User: A binder to a helical surface that mixes greasy and charged side chains has to cover the former without stranding the latter away from water. Here a nanobody faces such a site on an HPt domain-containing protein from Simiduia.

Target: MARLDQDTINMLKDVMEDEFVALLDTFFEDSVGRIEELEAALAGQDPEAFRRAAHSFKGSAGNLAAQDLAGLCLKAENMGQGKDLTAATELIAEIRTEYDALVPLLNQHR

Starting nanobody: EVQLVESGGGLVKPGGSLRLSCAASGFAFRIFTMAWFRQAPGKEREFVSAINFRGRTKYADSVKGRFTISRDNAKNSLYLQMNSLRAEDTAVYYCARDFHLLESDDEEDYDYWGQGTLVTVSS

How are its mutations judged?

Model: Each round is compared with the parent sequence, the best design so far. All structures and outcomes come from computation, with no affinity measured.

User: In the binder's CDR1 loop, Arg30 forms a salt bridge with target Glu19, while His100 in CDR3 lies against target Gly59. Does R30P with H100Y weaken the hold?

Model: Yes, the predicted hold is far weaker. No reliable binding geometry emerges. Proline removes the charge and may distort the loop, but either mutation could be responsible.

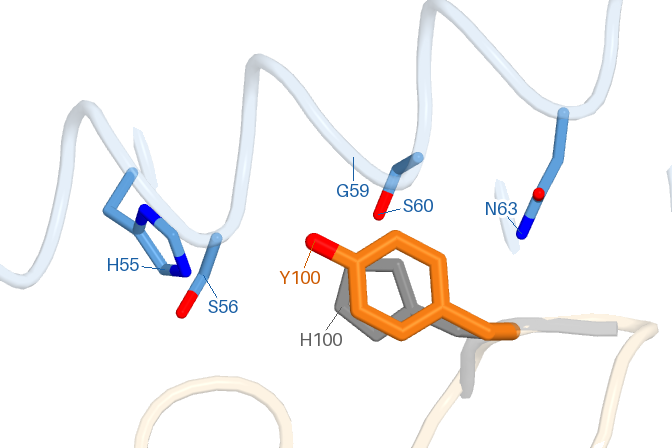
H100Y near target Gly59 and Asn63, with the old side chain gray, the new one orange and target residues blue. Here and below, any dashes link polar atoms that lie close in one sampled model; only those that persist from model to model count as bonds in the text.

User: Phe99 in CDR3 nestles among target Leu23, Thr26, Phe27, Asp30 and Ser60, its backbone hydrogen-bonded to target Asn63. Is F99R worth synthesizing for tighter binding?

Model: No, it is predicted to bind far worse. Its placement is uncertain, perhaps because burying a charge in this partly hydrophobic pocket is costly.

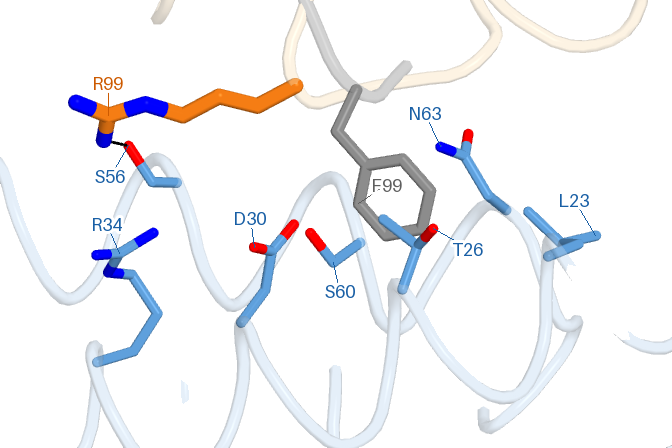
F99R among target Leu23, Thr26 and Asp30.

User: His100 touches target Gly59, and Glu108, also in CDR3, pairs with target Arg51 near target Glu48. Can H100S with E108D be regarded as beneficial?

Model: Yes, predicted engagement improves, and both enter the parent sequence. Ser100 grazes target Asn63. Asp108 keeps the salt bridge, gains a backbone hydrogen bond with target His55, and neighbors target Glu77 instead of Glu48. The shorter acid may fit better, though serine could contribute.

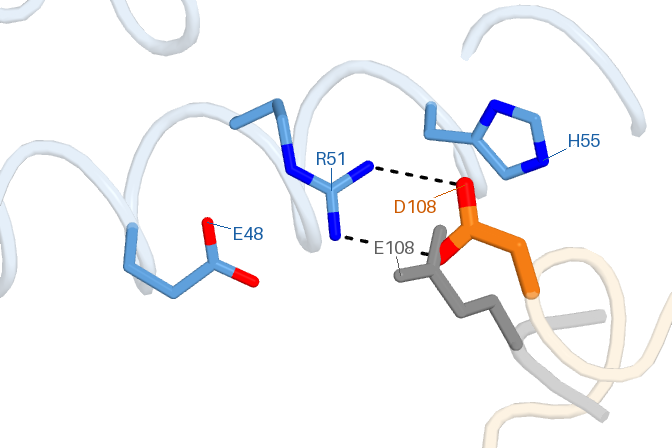
E108D beside target Glu48, Arg51 and His55.

User: Ile31 in CDR1 rests on target Leu23 and Thr26, as does the binder's Phe99. Does I31L with F99M reduce affinity?

Model: Yes, computed affinity falls sharply. There is no dependable complex to inspect. Both replacements are hydrophobic, suggesting that shape matters at one position or both.

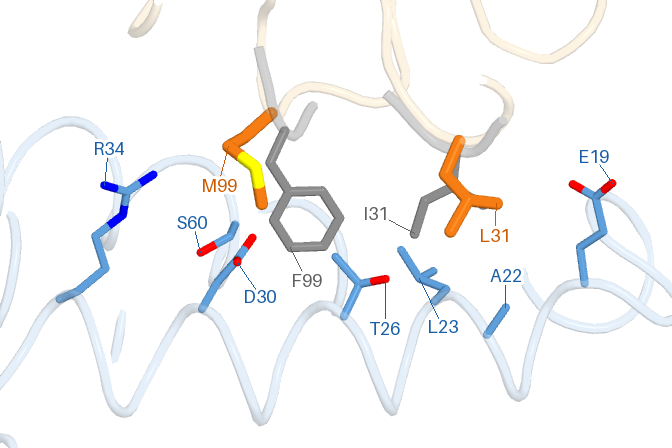
I31L and F99M near target Leu23 and Thr26.

User: Phe53 in CDR2 touches target Met16, and Phe99 fills its pocket. What does F53W with F99L do to affinity?

Model: It greatly lowers predicted affinity. Trp53 reaches target Val15 and Met16, but binder Arg54 loses Val15, and Leu99 keeps only the backbone bond to target Asn63. Lost pocket packing is a plausible cause.

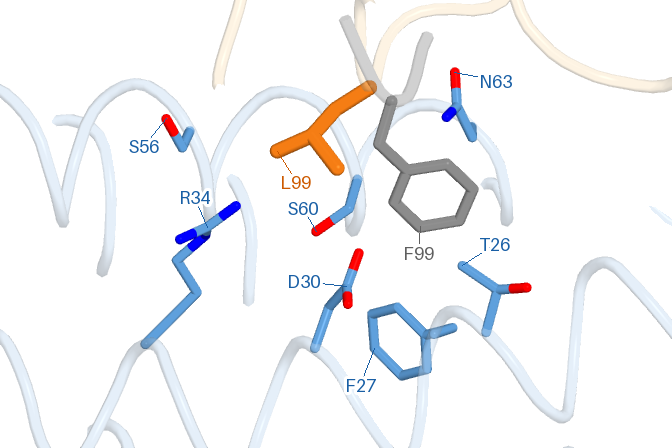
F99L near target Thr26, Phe27 and Ser60.

User: Leu101 in CDR3 lies against target Asn63 and, like Phe99, bonds to it through the backbone. Is F99K with L101I worse than the parent sequence?

Model: Yes, modelled binding is far worse. The binder finds no convincing position. Lysine may be hard to bury, and isoleucine's branching could disturb the loop.

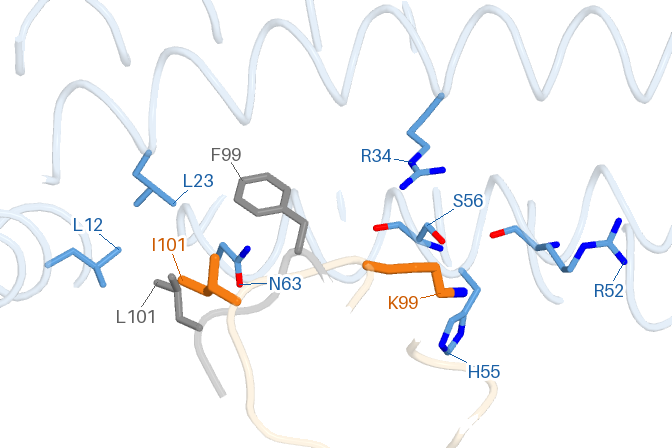
F99K and L101I, overlaid on the parent's pose, near target Leu23 and Asn63.

User: Leu101 meets target Asn63, while Asp109 in CDR3 hydrogen-bonds to target His55. Does L101T with D109E loosen the hold?

Model: Yes, the expected hold is much looser. The new contacts are unresolved. Threonine offers less hydrophobic surface and glutamate may overreach the histidine, but their effects cannot be separated.

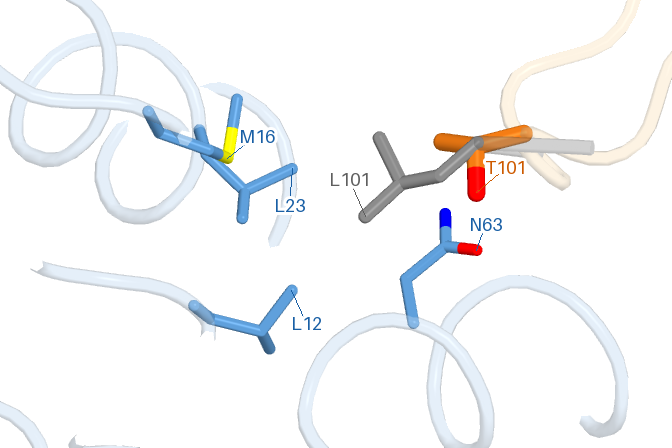
L101T, overlaid on the parent's pose, near target Leu12 and Asn63.

User: Phe99 contacts the target pocket around Leu23 and Phe27. Is F99L alone worth making?

Model: No, it is predicted to bind far worse. No trustworthy arrangement appears. Leucine probably cannot replace the ring's broad, flat surface.

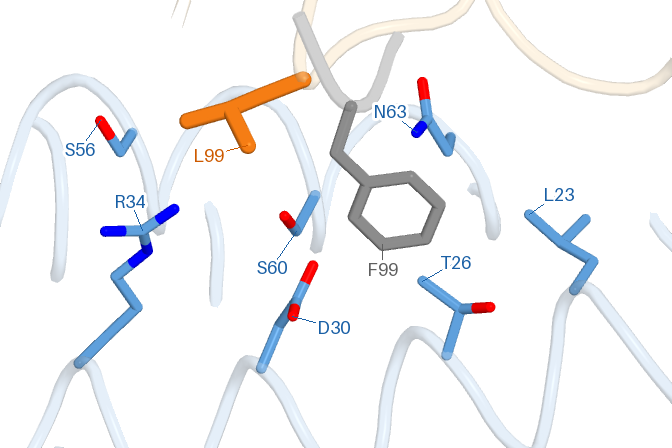
F99L among target Leu23, Thr26 and Ser60.

User: Asp105 in CDR3 has no lasting target contact, while Asp108 engages target Arg51 and His55. Is D105T with D108E beneficial?

Model: No, the pair is predicted to be detrimental. Thr105 stays unengaged, and Glu108 keeps the salt bridge but loses the histidine bond. That fits a preference for the shorter acid without proving it.

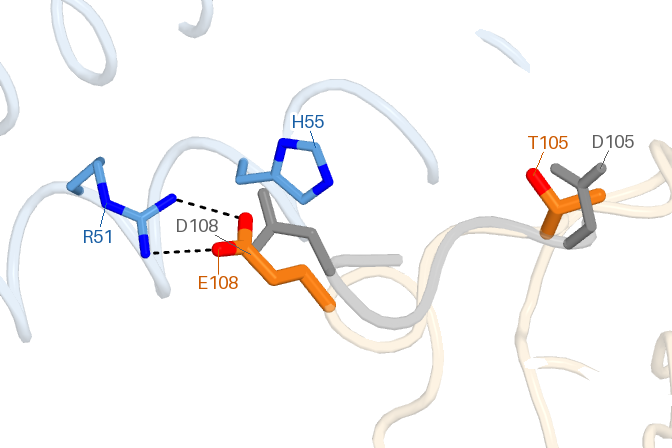
D105T and D108E with target Arg51 and His55.

User: Ile31 sits against target Leu23 and Thr26. Does I31Y reduce affinity?

Model: Yes, predicted affinity drops steeply. The binder cannot be placed reliably, possibly because tyrosine is too bulky against this helix.

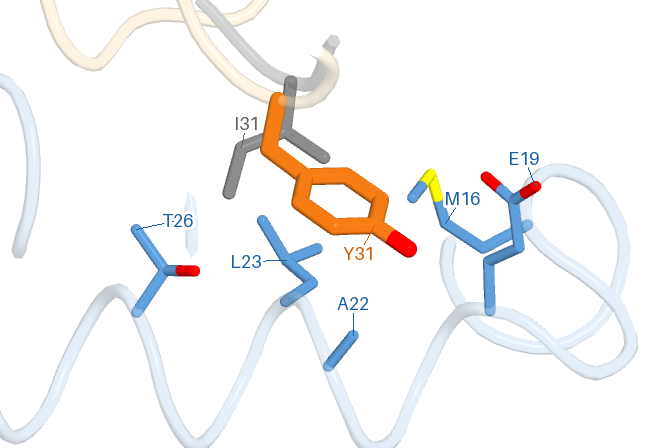
I31Y near target Ala22, Leu23 and Thr26.

User: Arg30 pairs with target Glu19, and Arg56 in CDR2 has no consistent target partner. What does R30S with R56S do to affinity?

Model: It raises predicted affinity, and both mutations are carried forward. Ser30 hydrogen-bonds to target Glu19. A short side chain may cost less to immobilize than arginine, although the gain could come from either position.

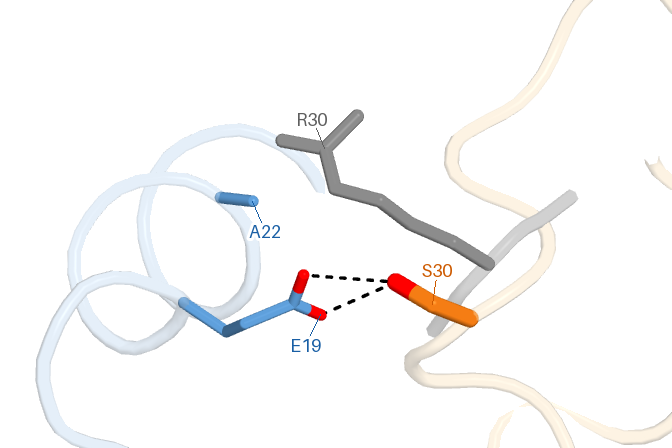
R30S beside target Glu19 and Ala22.

User: Phe99 touches target Asp30 and Ser60 as well as the pocket's greasy residues. Is F99Y worse than the parent sequence?

Model: Yes, far worse in the predictions. No clear binding mode remains, suggesting that the added hydroxyl lacks room or a suitable partner.

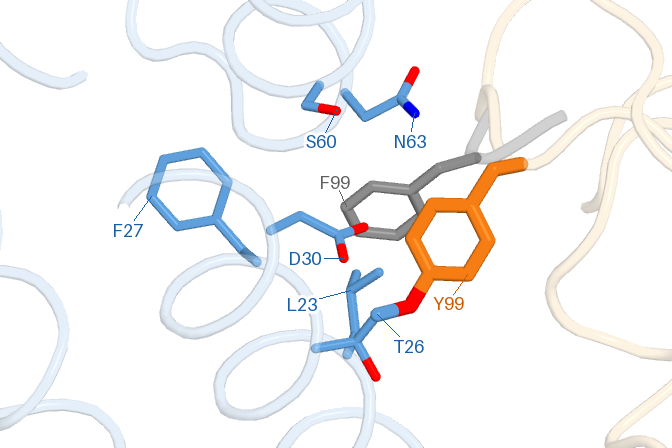
F99Y among target Phe27, Asp30 and Ser60.

User: Phe53 covers target Val15 and Met16, with Phe99 in its pocket. Does F53I with F99Y weaken the hold?

Model: Yes, the modelled hold is greatly reduced. The geometry is again uncertain. F99Y alone does similar damage, so this says little about Ile53.

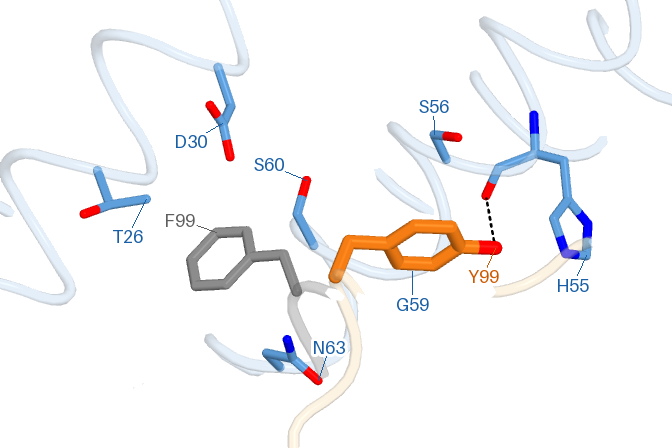
F99Y near target Thr26, Ser56 and Asn63.

User: Arg54 in CDR2 leans on target Val15, and Phe99 spans target Leu23 to Ser60 across the pocket. Is R54I with F99Q worth synthesizing?

Model: No, expected binding is far weaker. Ile54 only brushes target Val15, and binder Ile31 loses target Thr26. Gln99 keeps the backbone bond and hydrogen-bonds to target Asp30, which apparently cannot repay the lost packing.

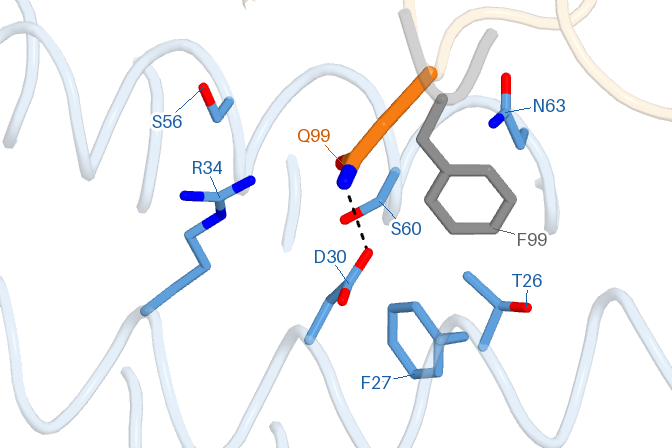
F99Q near target Phe27, Asp30 and Asn63.

User: Ile31 now contacts target Met16, Glu19, Leu23 and Thr26. Does I31H benefit engagement?

Model: No, it is predicted to be highly detrimental. No credible complex results. A polar ring probably suits this patch poorly.

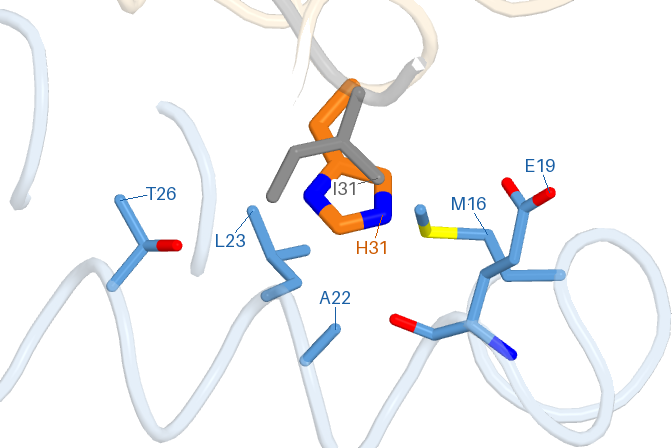
I31H among target Met16, Glu19 and Leu23.

User: Starting from those same Ile31 contacts, does I31V reduce affinity?

Model: No, computed affinity increases, and I31V joins the parent sequence. Val31 touches target Met16, Ala22, Leu23 and Thr26, while binder Leu101 gains target Leu12. Trimming one carbon while keeping the branching may let the binder settle closer.

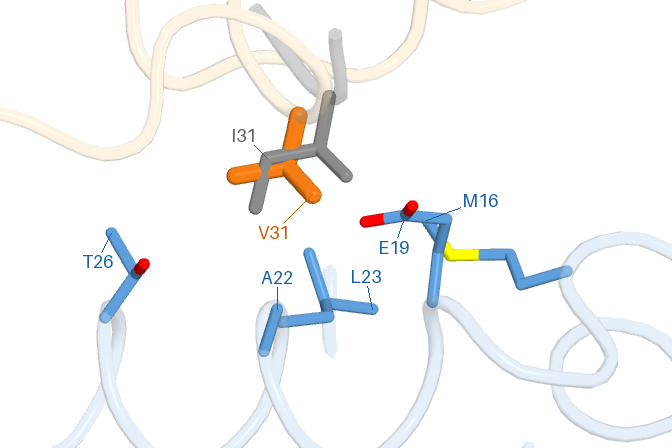
I31V among target Met16, Ala22, Leu23 and Thr26.

User: Phe99 retains its pocket contacts in this parent sequence. What does F99L do here?

Model: It lowers predicted affinity drastically. Leu99 keeps the backbone bond but rests on target Ser56 instead, and binder Val31 trades target Ala22 and Thr26 for Glu19. The ring may therefore help position CDR1 too.

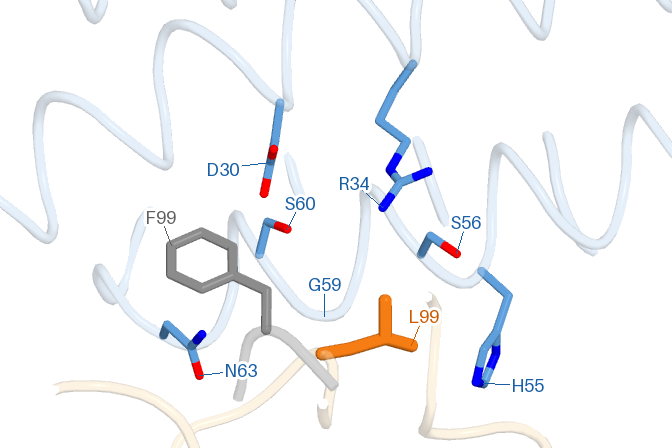
F99L near target Ser56, Ser60 and Asn63.

User: Lys58 in CDR2 makes no persistent target contact. Is K58L worse than the parent sequence?

Model: Yes, predicted binding is far worse. Leu58 is also unengaged, yet binder Val31 shifts as in the previous round, and target Asp30 loses binder Phe99 while pairing with binder Arg97. Direct contacts do not explain this rearrangement.

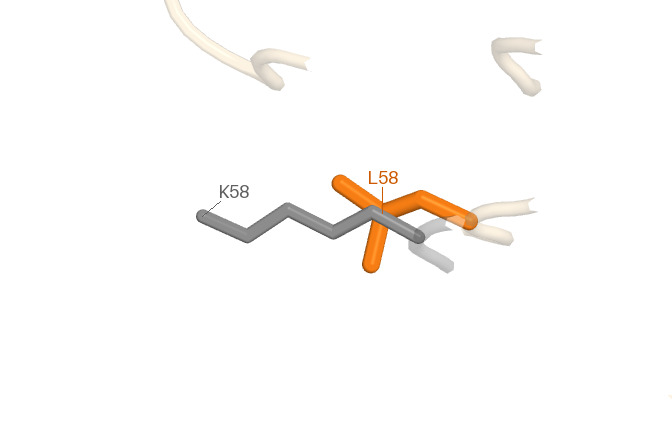
K58L, with no target residue close enough to draw.

User: Glu103 in CDR3 lacks a regular target partner, while Asp108 now bridges target Arg51 and Arg52. Does E103A with D108E reduce the hold?

Model: Yes, the predicted hold is reduced. Ala103 remains unengaged, and Glu108 pairs only with target Arg51. Aspartate again seems better placed, although no round changes position 108 alone.

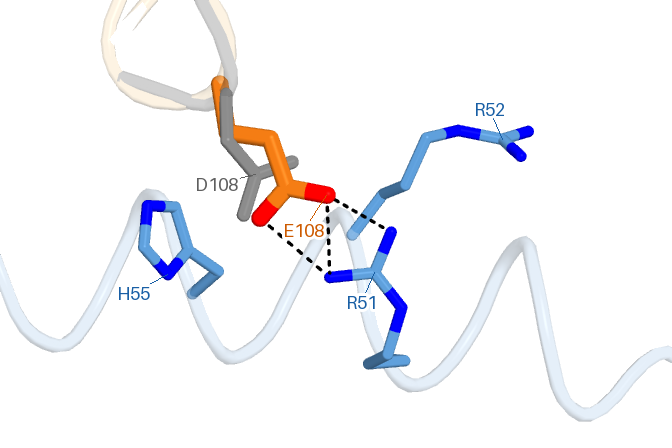
D108E beside target Arg51, Arg52 and His55.

User: Which design comes out best?

Model: The one carrying R30S, I31V, R56S, H100S and E108D. It is predicted to bind far better than the start, with a confidently modelled interface.

Final nanobody: EVQLVESGGGLVKPGGSLRLSCAASGFAFSVFTMAWFRQAPGKEREFVSAINFRGSTKYADSVKGRFTISRDNAKNSLYLQMNSLRAEDTAVYYCARDFSLLESDDEDDYDYWGQGTLVTVSS

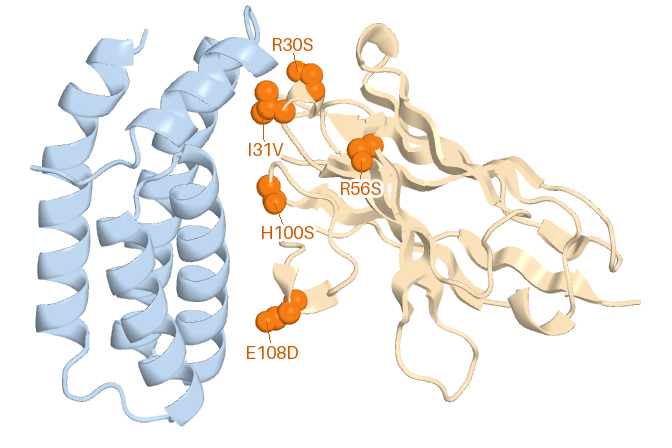
The final complex, with the target pale blue, the binder pale orange and mutated side chains as orange spheres.

User: What does this target want from a binder?

Model: The predictions favor phenylalanine at binder position 99, in the pocket by target Leu23 and Phe27, and a small, branched hydrophobic residue at 31, with valine the best tried. Binder Phe53 and Leu101 extend the packing, and the backbone at 99 and 101 bonds to target Asn63.

Around that core, the favored design sets Asp108, Asp109 and Asp111 against the target's Arg51 and Arg52, His55, and Arg34, respectively. Its serines at 30, 56 and 100, like Asp108, have support only from paired mutations.

The predictions argue against replacing Phe99, even with tyrosine or leucine, against rings at 31, and tentatively against a longer acid at 108. They also disfavor leucine in place of Lys58, so a residue outside the interface is not necessarily free to change.